Target, a T9SS type A sorting domain-containing protein from Poribacteria bacterium: MEIEPKGKKHVKLGEIKKNQLLQNFPNPFNPETWIPFQLAETADVTIRIHTANGLLVRTLSLGTMAAGVYSTQSQAAYWDGCNDKGESVSSGVYFYTIDTGDFSATRKMLIRK

Starting antibody Fv, with each chain numbered sequentially: VH: QVQLVQSGAEVKKPGSSVKVSCKASGGNIRNYRISWVRQAPGQGLEWMGWIIHLLDWTNYAQKFQGRVIITADESSNTAYMELNSLKSEDTAVYYCAKANVTPLSPGEYNLDSEFDIWGQGTMVTVSS VL: DIVLTQTPLSLPVSLGDQASISCRSSQSFLGSSADRYFHWYLQKPGQSPKLLIYKVSNRFSGVPDRFSGSGSGTDFTLKISRVEAEDLGVYFCSQEDPYMRITFGAGTKLELK

Co-folded model of the target and the binder:
């Protein structure tokens, strides 16, 4: 973050006040999507992707990440639409769950091929 | 305050099916993850599966995959567990239990895993 | 699937004794978030199980403060500082895994000598 001269910039990175899991983009998607999120504190971040009938498809282990907003294509978590074997998954509803130790949240996403 | 009230005891023959109901009162079933847990006589607890009706999302224990169907009906505020192809080893008390589903923002949910309210149990006896 | 090993399986006590029950998880793959998914239940004779301690150390509503839970990683402990007659029954630990599936320990029967 570049420091704003003479106080023109009113928003600081340290003002991120809550953990949040945000809507993936694009949604619907084919074959890939980005999963944005916010962290109120440094945490070890894992995102797990499940099918609508409860099967674990993919684990995205992001490691330790600083507090901040991870909302752009270069910052957000990335999913290529493949399972842990590298196989493309079928069209349908999927759920993604973030887990940061102190925070967990789940959202729905849609693959439309 | 929230209660889960289950259907009455059943006696079944091998090869048949049973469908146990779990009616919520004092709360709305759409806000719950409903799990089914069974206990054979003198044995421990065995998780069978869950449903999150709000999300149209189910998960089944591997042992019961293909034999168990868990559903919910919001209009009657009732969850159901159907177990097919019954065997004598399916003789057990079947419990429903709930965990909370908490909206955080539109489309974002926290899912608790602890079972804070349990139904009274339904004895299912499978005998020839 | 994870396996939860409870020790002991039977715990004979006198009223007023301190009691300690251990539960060991076969894997710690839940990492720093494992605590969120670990709970204790009490089943009194002829009754349904009831929530006792959630997320390792939090007493459920109405649970006396003579009950305490602790642990992390793969090793968890439930303690009763002074056993009363109403505490008799079978204690179960439980844990949810990354597939969002639940496992119970085999149970520990707390009974009078």
């Amino acid at each position: 973050m570049e420091i704003e001269p003479k106080g023109k910039k009113h928003v600081k990175l340290g003002e991120i006040k809550k953990n949040q899991l945000l809507q993936n983009f694009p949604n619907p998607f084919n074959p890939e999507t980005w999963i944005p999120f916010q962290l109120a504190e440094t945490a070890d971040v894992t995102i797990r992707i499940h099918t609508a009938n409860g099967l674990l498809v993919r684990t995205l282990s992001l490691g330790t990440m600083a507090a901040g907003v991870y909302s752009t294509q270069s910052q957000a978590a990335y999913w290529d639409g493949c399972n842990d074997k590298g196989e493309s998954v079928s069209s349908g509803v999927y759920f993604y769950t973030i887990d940061t130790g102190d925070f967990s949240a789940t959202r729905k996403m849609l693959i439309r091929k | 305050q929230v209660q889960l009230v289950q259907s009455g005891a059943e006696v079944k023959k091998p090869g048949s099916s049973v469908k146990v109901s779990c009616k919520a009162s004092g709360g709305n079933i759409r806000n719950y993850r409903i799990s089914w847990v069974r206990q054979a006589p003198g044995q421990g607890l065995e998780w069978m599966g869950w449903i999150i009706h709000l999300l149209d999302w189910t998960n089944y224990a591997q042992k019961f995959q293909g034999r168990v169907i868990i559903t919910a009906d919001e209009s009657s505020n009732t969850a159901y567990m159907e177990l097919n192809s019954l065997k004598s080893e399916d003789t057990a008390v079947y419990y429903c239990a709930k965990a909370n589903v908490t909206p955080l923002s539109p489309g974002e949910y926290n899912l608790d895993s602890e079972f804070d309210i349990w139904g009274q149990g339904t004895m299912v006896t499978v005998s020839s | 699937d994870i396996v939860l090993t409870q020790t002991p399986l039977s715990l004979p006590v006198s009223l007023g004794d301190q009691a300690s029950i251990s539960c060991r998880s076969s894997q710690s793959f839940l990492g720093s978030s494992a605590d969120r998914y670990f709970h204790w239940y009490l089943q009194k004779p002829g009754q349904s199980p009831k929530l006792l301690i959630y997320k390792v150390s939090n007493r459920f509503s109405g649970v006396p403060d003579r009950f305490s839970g602790s642990g992390s990683g793969t090793d968890f402990t439930l303690k009763i500082s002074r056993v009363e007659a109403e505490d008799l029954g079978v204690y179960f630990c439980s844990q949810e895994d990354p597939y969002m599936r639940i496992t119970f320990g085999a149970g520990t029967k707390l009974e009078l000598k």

All structures and outcomes here are computed predictions, not laboratory measurements.

## Mutant 1

Is it true that heavy P106V, in CDR-H3, would leave binding unaffected?

Result: Yes, predicted binding is essentially unaffected. Proline and valine both hydrogen-bond to target R107 through the backbone, so the proline ring seems dispensable. The starting design remains the reference, the best so far, on which each mutant is built.

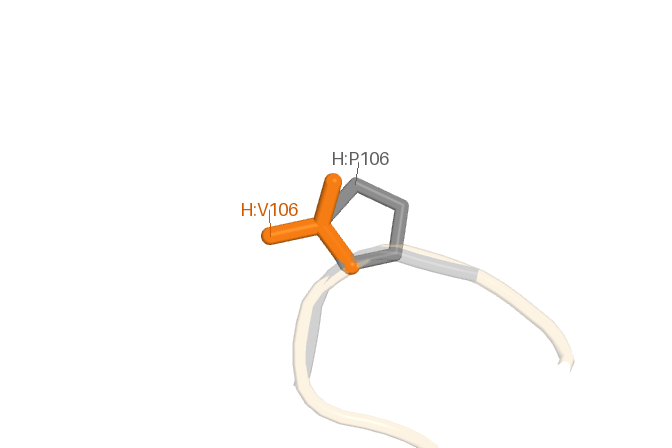
Heavy P106V, with no target residue near enough to draw; close-ups show old side chains in gray, new ones in orange and target residues in blue. Here and below, any dashes link polar atoms that lie close in one sampled model; only those that persist from model to model count as bonds in the text.

## Mutant 2

With heavy L55Q and T58I in CDR-H2, would the binder hold the target more firmly?

Result: No, the modelled hold is about as firm as before. Heavy Q55 keeps leucine's contact with target F95 and adds a hydrogen bond to target K108. Heavy I58 retains the backbone bond to target A52 but loses the one to G54, while light S32 gains bonds to the target backbone at T100 and G101. Gains and losses may cancel, and neither substitution is kept.

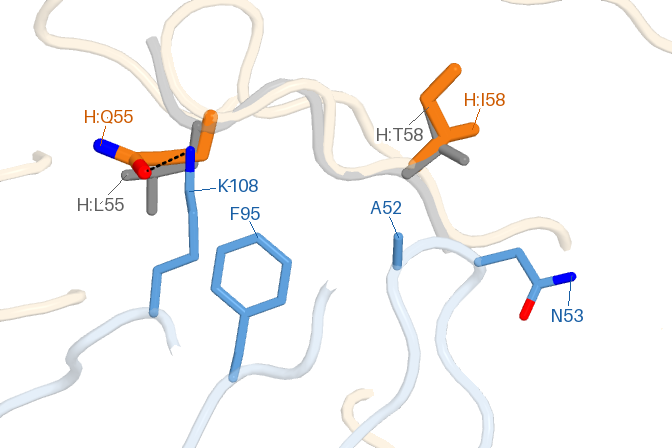
Heavy L55Q and T58I with target A52, N53, F95 and K108.

## Mutant 3

Would heavy Y109F, in CDR-H3, count as affinity-maturing?

Result: No, predicted affinity erodes sharply, and the mutant cannot be placed reliably on the target. Heavy Y109 pairs with target T106 backbone to backbone, which does not explain why removing a hydroxyl costs so much. The hydroxyl might support the loop's shape.

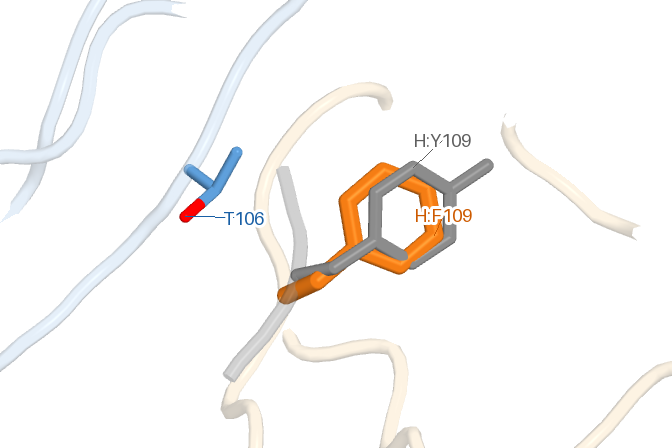
Heavy Y109F, overlaid on the reference pose, with target T106.

## Mutant 4

Do heavy G107L and L111F improve complementarity between CDR-H3 and the target?

Result: No, computed binding worsens greatly, with no dependable bound structure. In the reference, heavy G107 grazes target T106 and R107, and heavy L111 rests against T106. Added bulk could crowd this target strand, or the loop may need glycine's flexibility. Either substitution could be responsible.

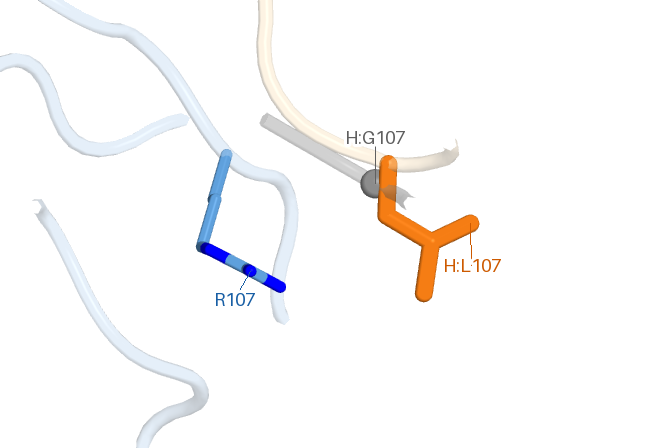
Heavy G107L with target R107.

## Mutant 5

What would you expect light P98D, in CDR-L3, to do to binding strength?

Result: Probably weaken it a great deal, and the predicted placement becomes uncertain. Light P98 lies against target R48 and hydrogen-bonds to target H50 through its backbone. Although aspartate could in principle pair with arginine, the site appears to prefer proline's rigid, nonpolar ring.

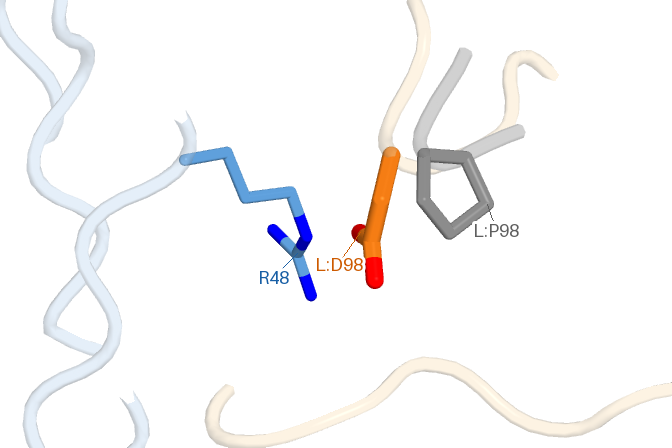
Light P98D, overlaid on the reference pose, with target R48.

## Mutant 6

What does heavy L55T, in CDR-H2, do to affinity?

Result: It lowers predicted affinity. Threonine still touches target F95, and light R36 even gains a bond to the target D102 backbone, so the contacts alone do not explain the drop. Leucine and the glutamine of mutant 2 both reach farther and may cover the aromatic ring better.

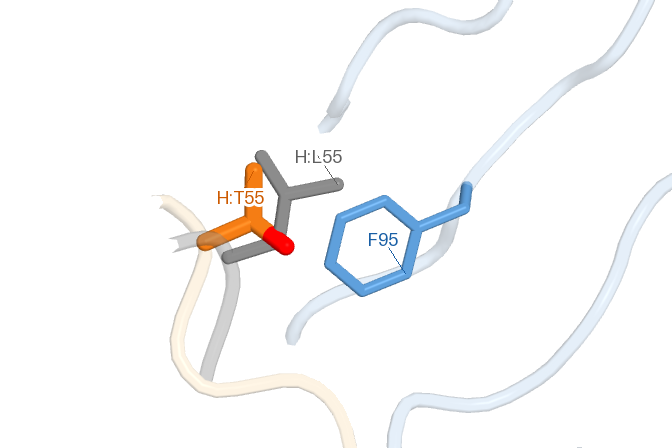
Heavy L55T with target F95.

## Mutant 7

Is it true that light S32F, in CDR-L1, would leave binding unaffected?

Result: No, predicted binding rises. Serine only brushes target D44 and G101, whereas phenylalanine settles against target R48, plausibly because an aromatic face suits arginine's flat, charged end. Light G31 gains a backbone bond to R48 and heavy E108 reaches target Q20, although light Y37 loses its bond to target D99. This mutant becomes the reference.

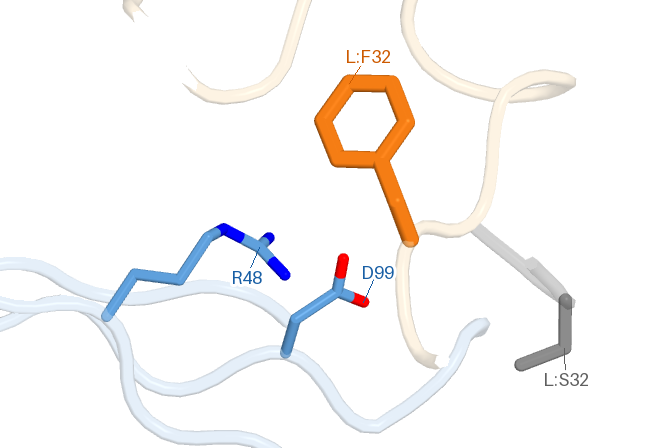
Light S32F with target R48 and D99, the old binder overlaid on the new pose.

## Mutant 8

With light S33T in CDR-L1, would the binder hold on more firmly?

Result: No, about as firmly as before in the prediction. Threonine preserves serine's backbone bond to target D99, adds a side-chain bond to it and touches target G101. These extra contacts bring no clear benefit, so serine stays.

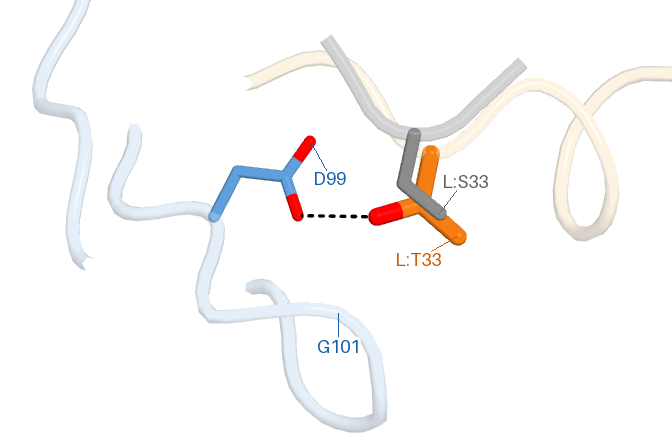
Light S33T with target D99 and G101.

## Mutant 9

Would heavy S105L, in CDR-H3, mature affinity?

Result: No, computed affinity erodes. Serine sits just within reach of target Q20 and R107. Leucine presses against Q20, but heavy E108 loses that contact, heavy L104 leaves target F103, and the salt bridge from light R36 to target D99 breaks. The larger side chain seems to unsettle more than it adds.

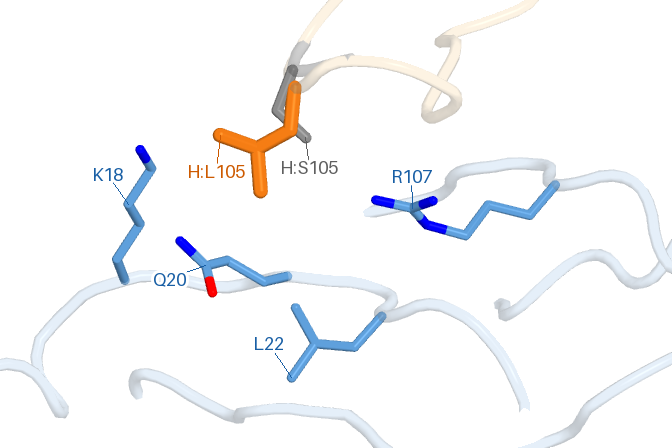
Heavy S105L with target K18, Q20, L22 and R107.

## Mutant 10

Do light G31E in CDR-L1 and light R101L in CDR-L3 improve the fit?

Result: No, predicted binding is far worse, and no trustworthy complex emerges. The light G31 backbone bonds to target T46 and R48, an approach that a glutamate side chain could obstruct. Light R101 has no consistent target contact but might support its loop. The two effects cannot be separated.

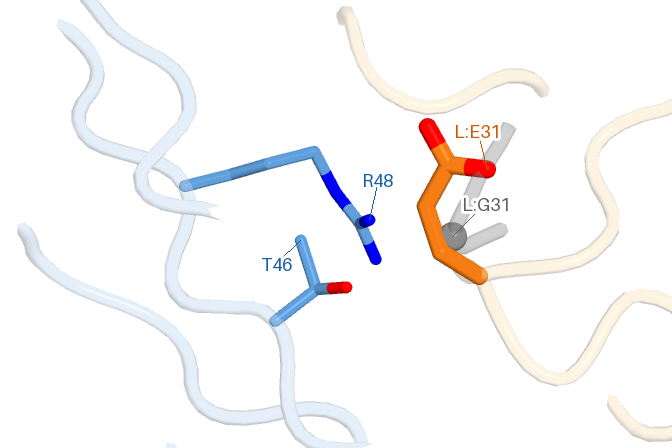
Light G31E, overlaid on the reference pose, with target T46 and R48.

## Mutant 11

What effect on binding would you expect from heavy L111E, in CDR-H3?

Result: Probably a large weakening. Leucine's nonpolar contact with target T106 becomes a hydrogen bond. Heavy N110 and light R36 gain bonds to target S104, but R36 loses its packing there and its bond to the target F103 backbone. These new bonds probably cannot repay the cost of drawing a charge away from water.

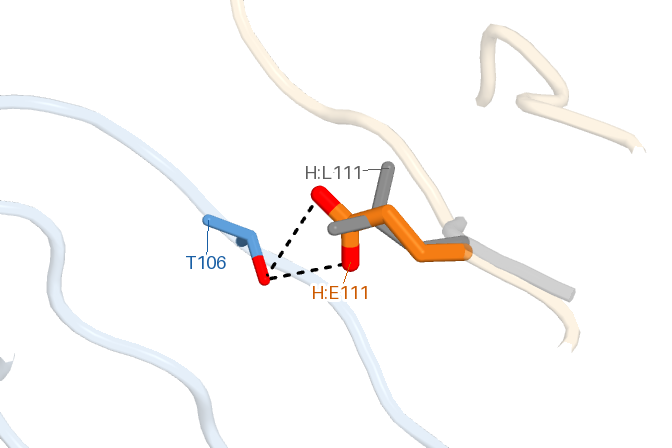
Heavy L111E with target T106.

## Mutant 12

What do heavy E108L in CDR-H3 and light Y99N in CDR-L3 do to affinity?

Result: They lower modelled affinity steeply. Heavy L108 still meets target L21, A105 and R107, but gives up glutamate's contact with Q20 and its bond to the L21 backbone. Light N99 trades tyrosine's packing against target L56 for a bond to that residue's backbone. Heavy L104, P106 and L111 also lose contacts, suggesting a loosened CDR-H3, though neither substitution can be singled out.

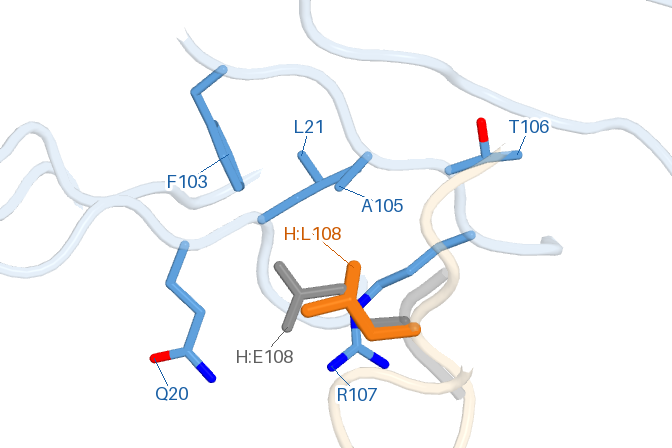
Heavy E108L with target Q20, L21, A105 and R107 among its neighbors.

## Mutant 13

Is it true that heavy L111I, in CDR-H3, would leave binding unaffected?

Result: Yes, predicted binding barely moves. Isoleucine covers target T106 as leucine does, although light R36 loses its links to target D99, G101 and F103. Set beside L111E, this suggests that nonpolar character matters more here than exact branching. The reference keeps leucine.

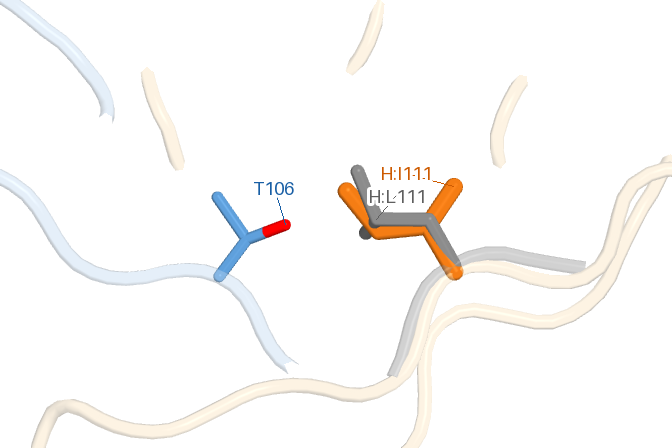
Heavy L111I with target T106.

## Mutant 14

Given heavy G107Y and Y109L in CDR-H3, would the binder grip more firmly?

Result: No, the predicted grip is much weaker and its geometry unresolved. A large ring replaces the glycine beside target T106 and R107, and leucine replaces the tyrosine whose backbone pairs with T106. Crowding or a reshaped loop is plausible, but the loss of tyrosine, costly in mutant 3, could be enough alone.

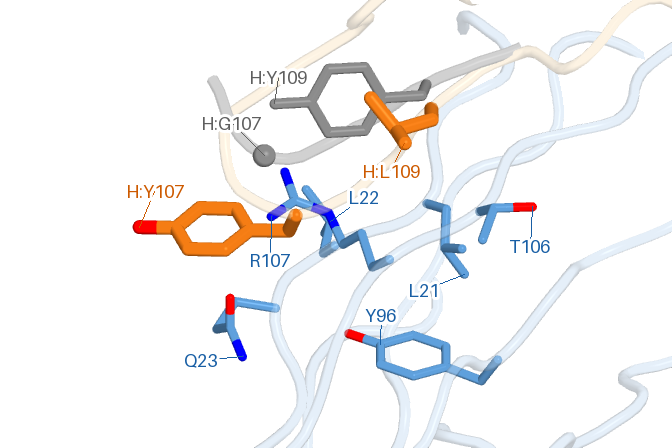
Heavy G107Y and Y109L, overlaid on the reference pose, with target residues including L21, Y96, T106 and R107.

## Mutant 15

Would light L30P with Y37R, both in CDR-L1, count as affinity-maturing?

Result: Yes, predicted affinity improves. Light L30 has no lasting target contact, whereas P30 bonds to target R48 through its backbone, perhaps by stiffening the loop. Light Y37 only skims target D99 and S104, whereas the long, positive R37 forms a salt bridge with D99 and a hydrogen bond to S104. Light R36 gives up its own D99 bridge and its bond to target G101, and heavy E108 leaves target Q20. The gain belongs to the pair, and both are kept.

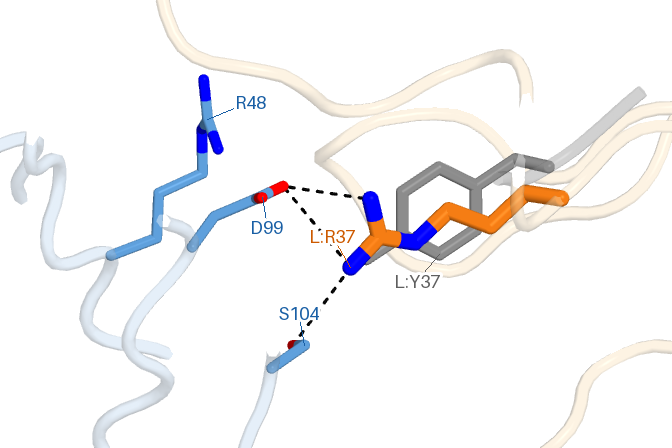
Light Y37R with target R48, D99 and S104.

## What the target wants

The best design overall carries light L30P, S32F and Y37R, and is predicted to bind far better than the start: VH: QVQLVQSGAEVKKPGSSVKVSCKASGGNIRNYRISWVRQAPGQGLEWMGWIIHLLDWTNYAQKFQGRVIITADESSNTAYMELNSLKSEDTAVYYCAKANVTPLSPGEYNLDSEFDIWGQGTMVTVSS VL: DIVLTQTPLSLPVSLGDQASISCRSSQSFPGFSADRRFHWYLQKPGQSPKLLIYKVSNRFSGVPDRFSGSGSGTDFTLKISRVEAEDLGVYFCSQEDPYMRITFGAGTKLELK

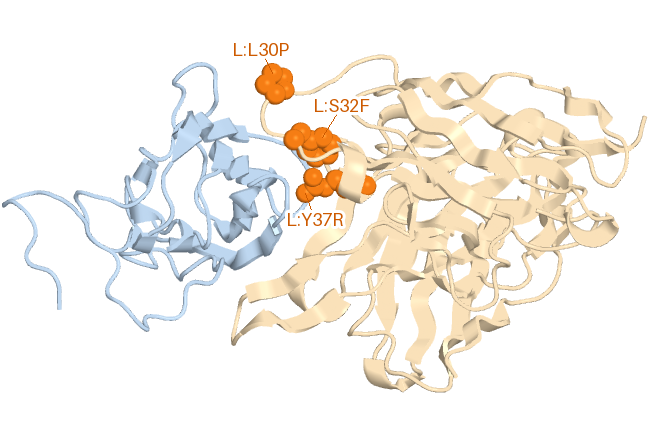
The final complex, with the target in pale blue, the binder in pale orange and side chains that differ from the start as orange spheres.

The predictions favor a light chain that surrounds target R48 with an aromatic ring at 32, proline at 98 and backbone bonds from P30 and G31. Target D99 is well served by arginine at light 37, seen only together with P30, and by serine or threonine at light 33. Light Y99 and M100 cover target L56 and H50.

On the heavy chain, W57 spans target H50, A52, F95 and T106, though it is never varied here. A side chain with leucine's reach is favored at heavy 55, against target F95. Along the target strand from A105 to R107, CDR-H3 does best with serine at 105, tyrosine at 109 and leucine or isoleucine at 111, while 106 accepts proline or valine.

The predictions argue against acidic residues at light 98 or heavy 111, threonine at heavy 55, leucine at heavy 105 and removing the heavy Y109 hydroxyl. Keeping heavy G107 and E108 and light G31, Y99 and R101 is also the cautious choice, although the evidence against replacing them comes only from paired substitutions.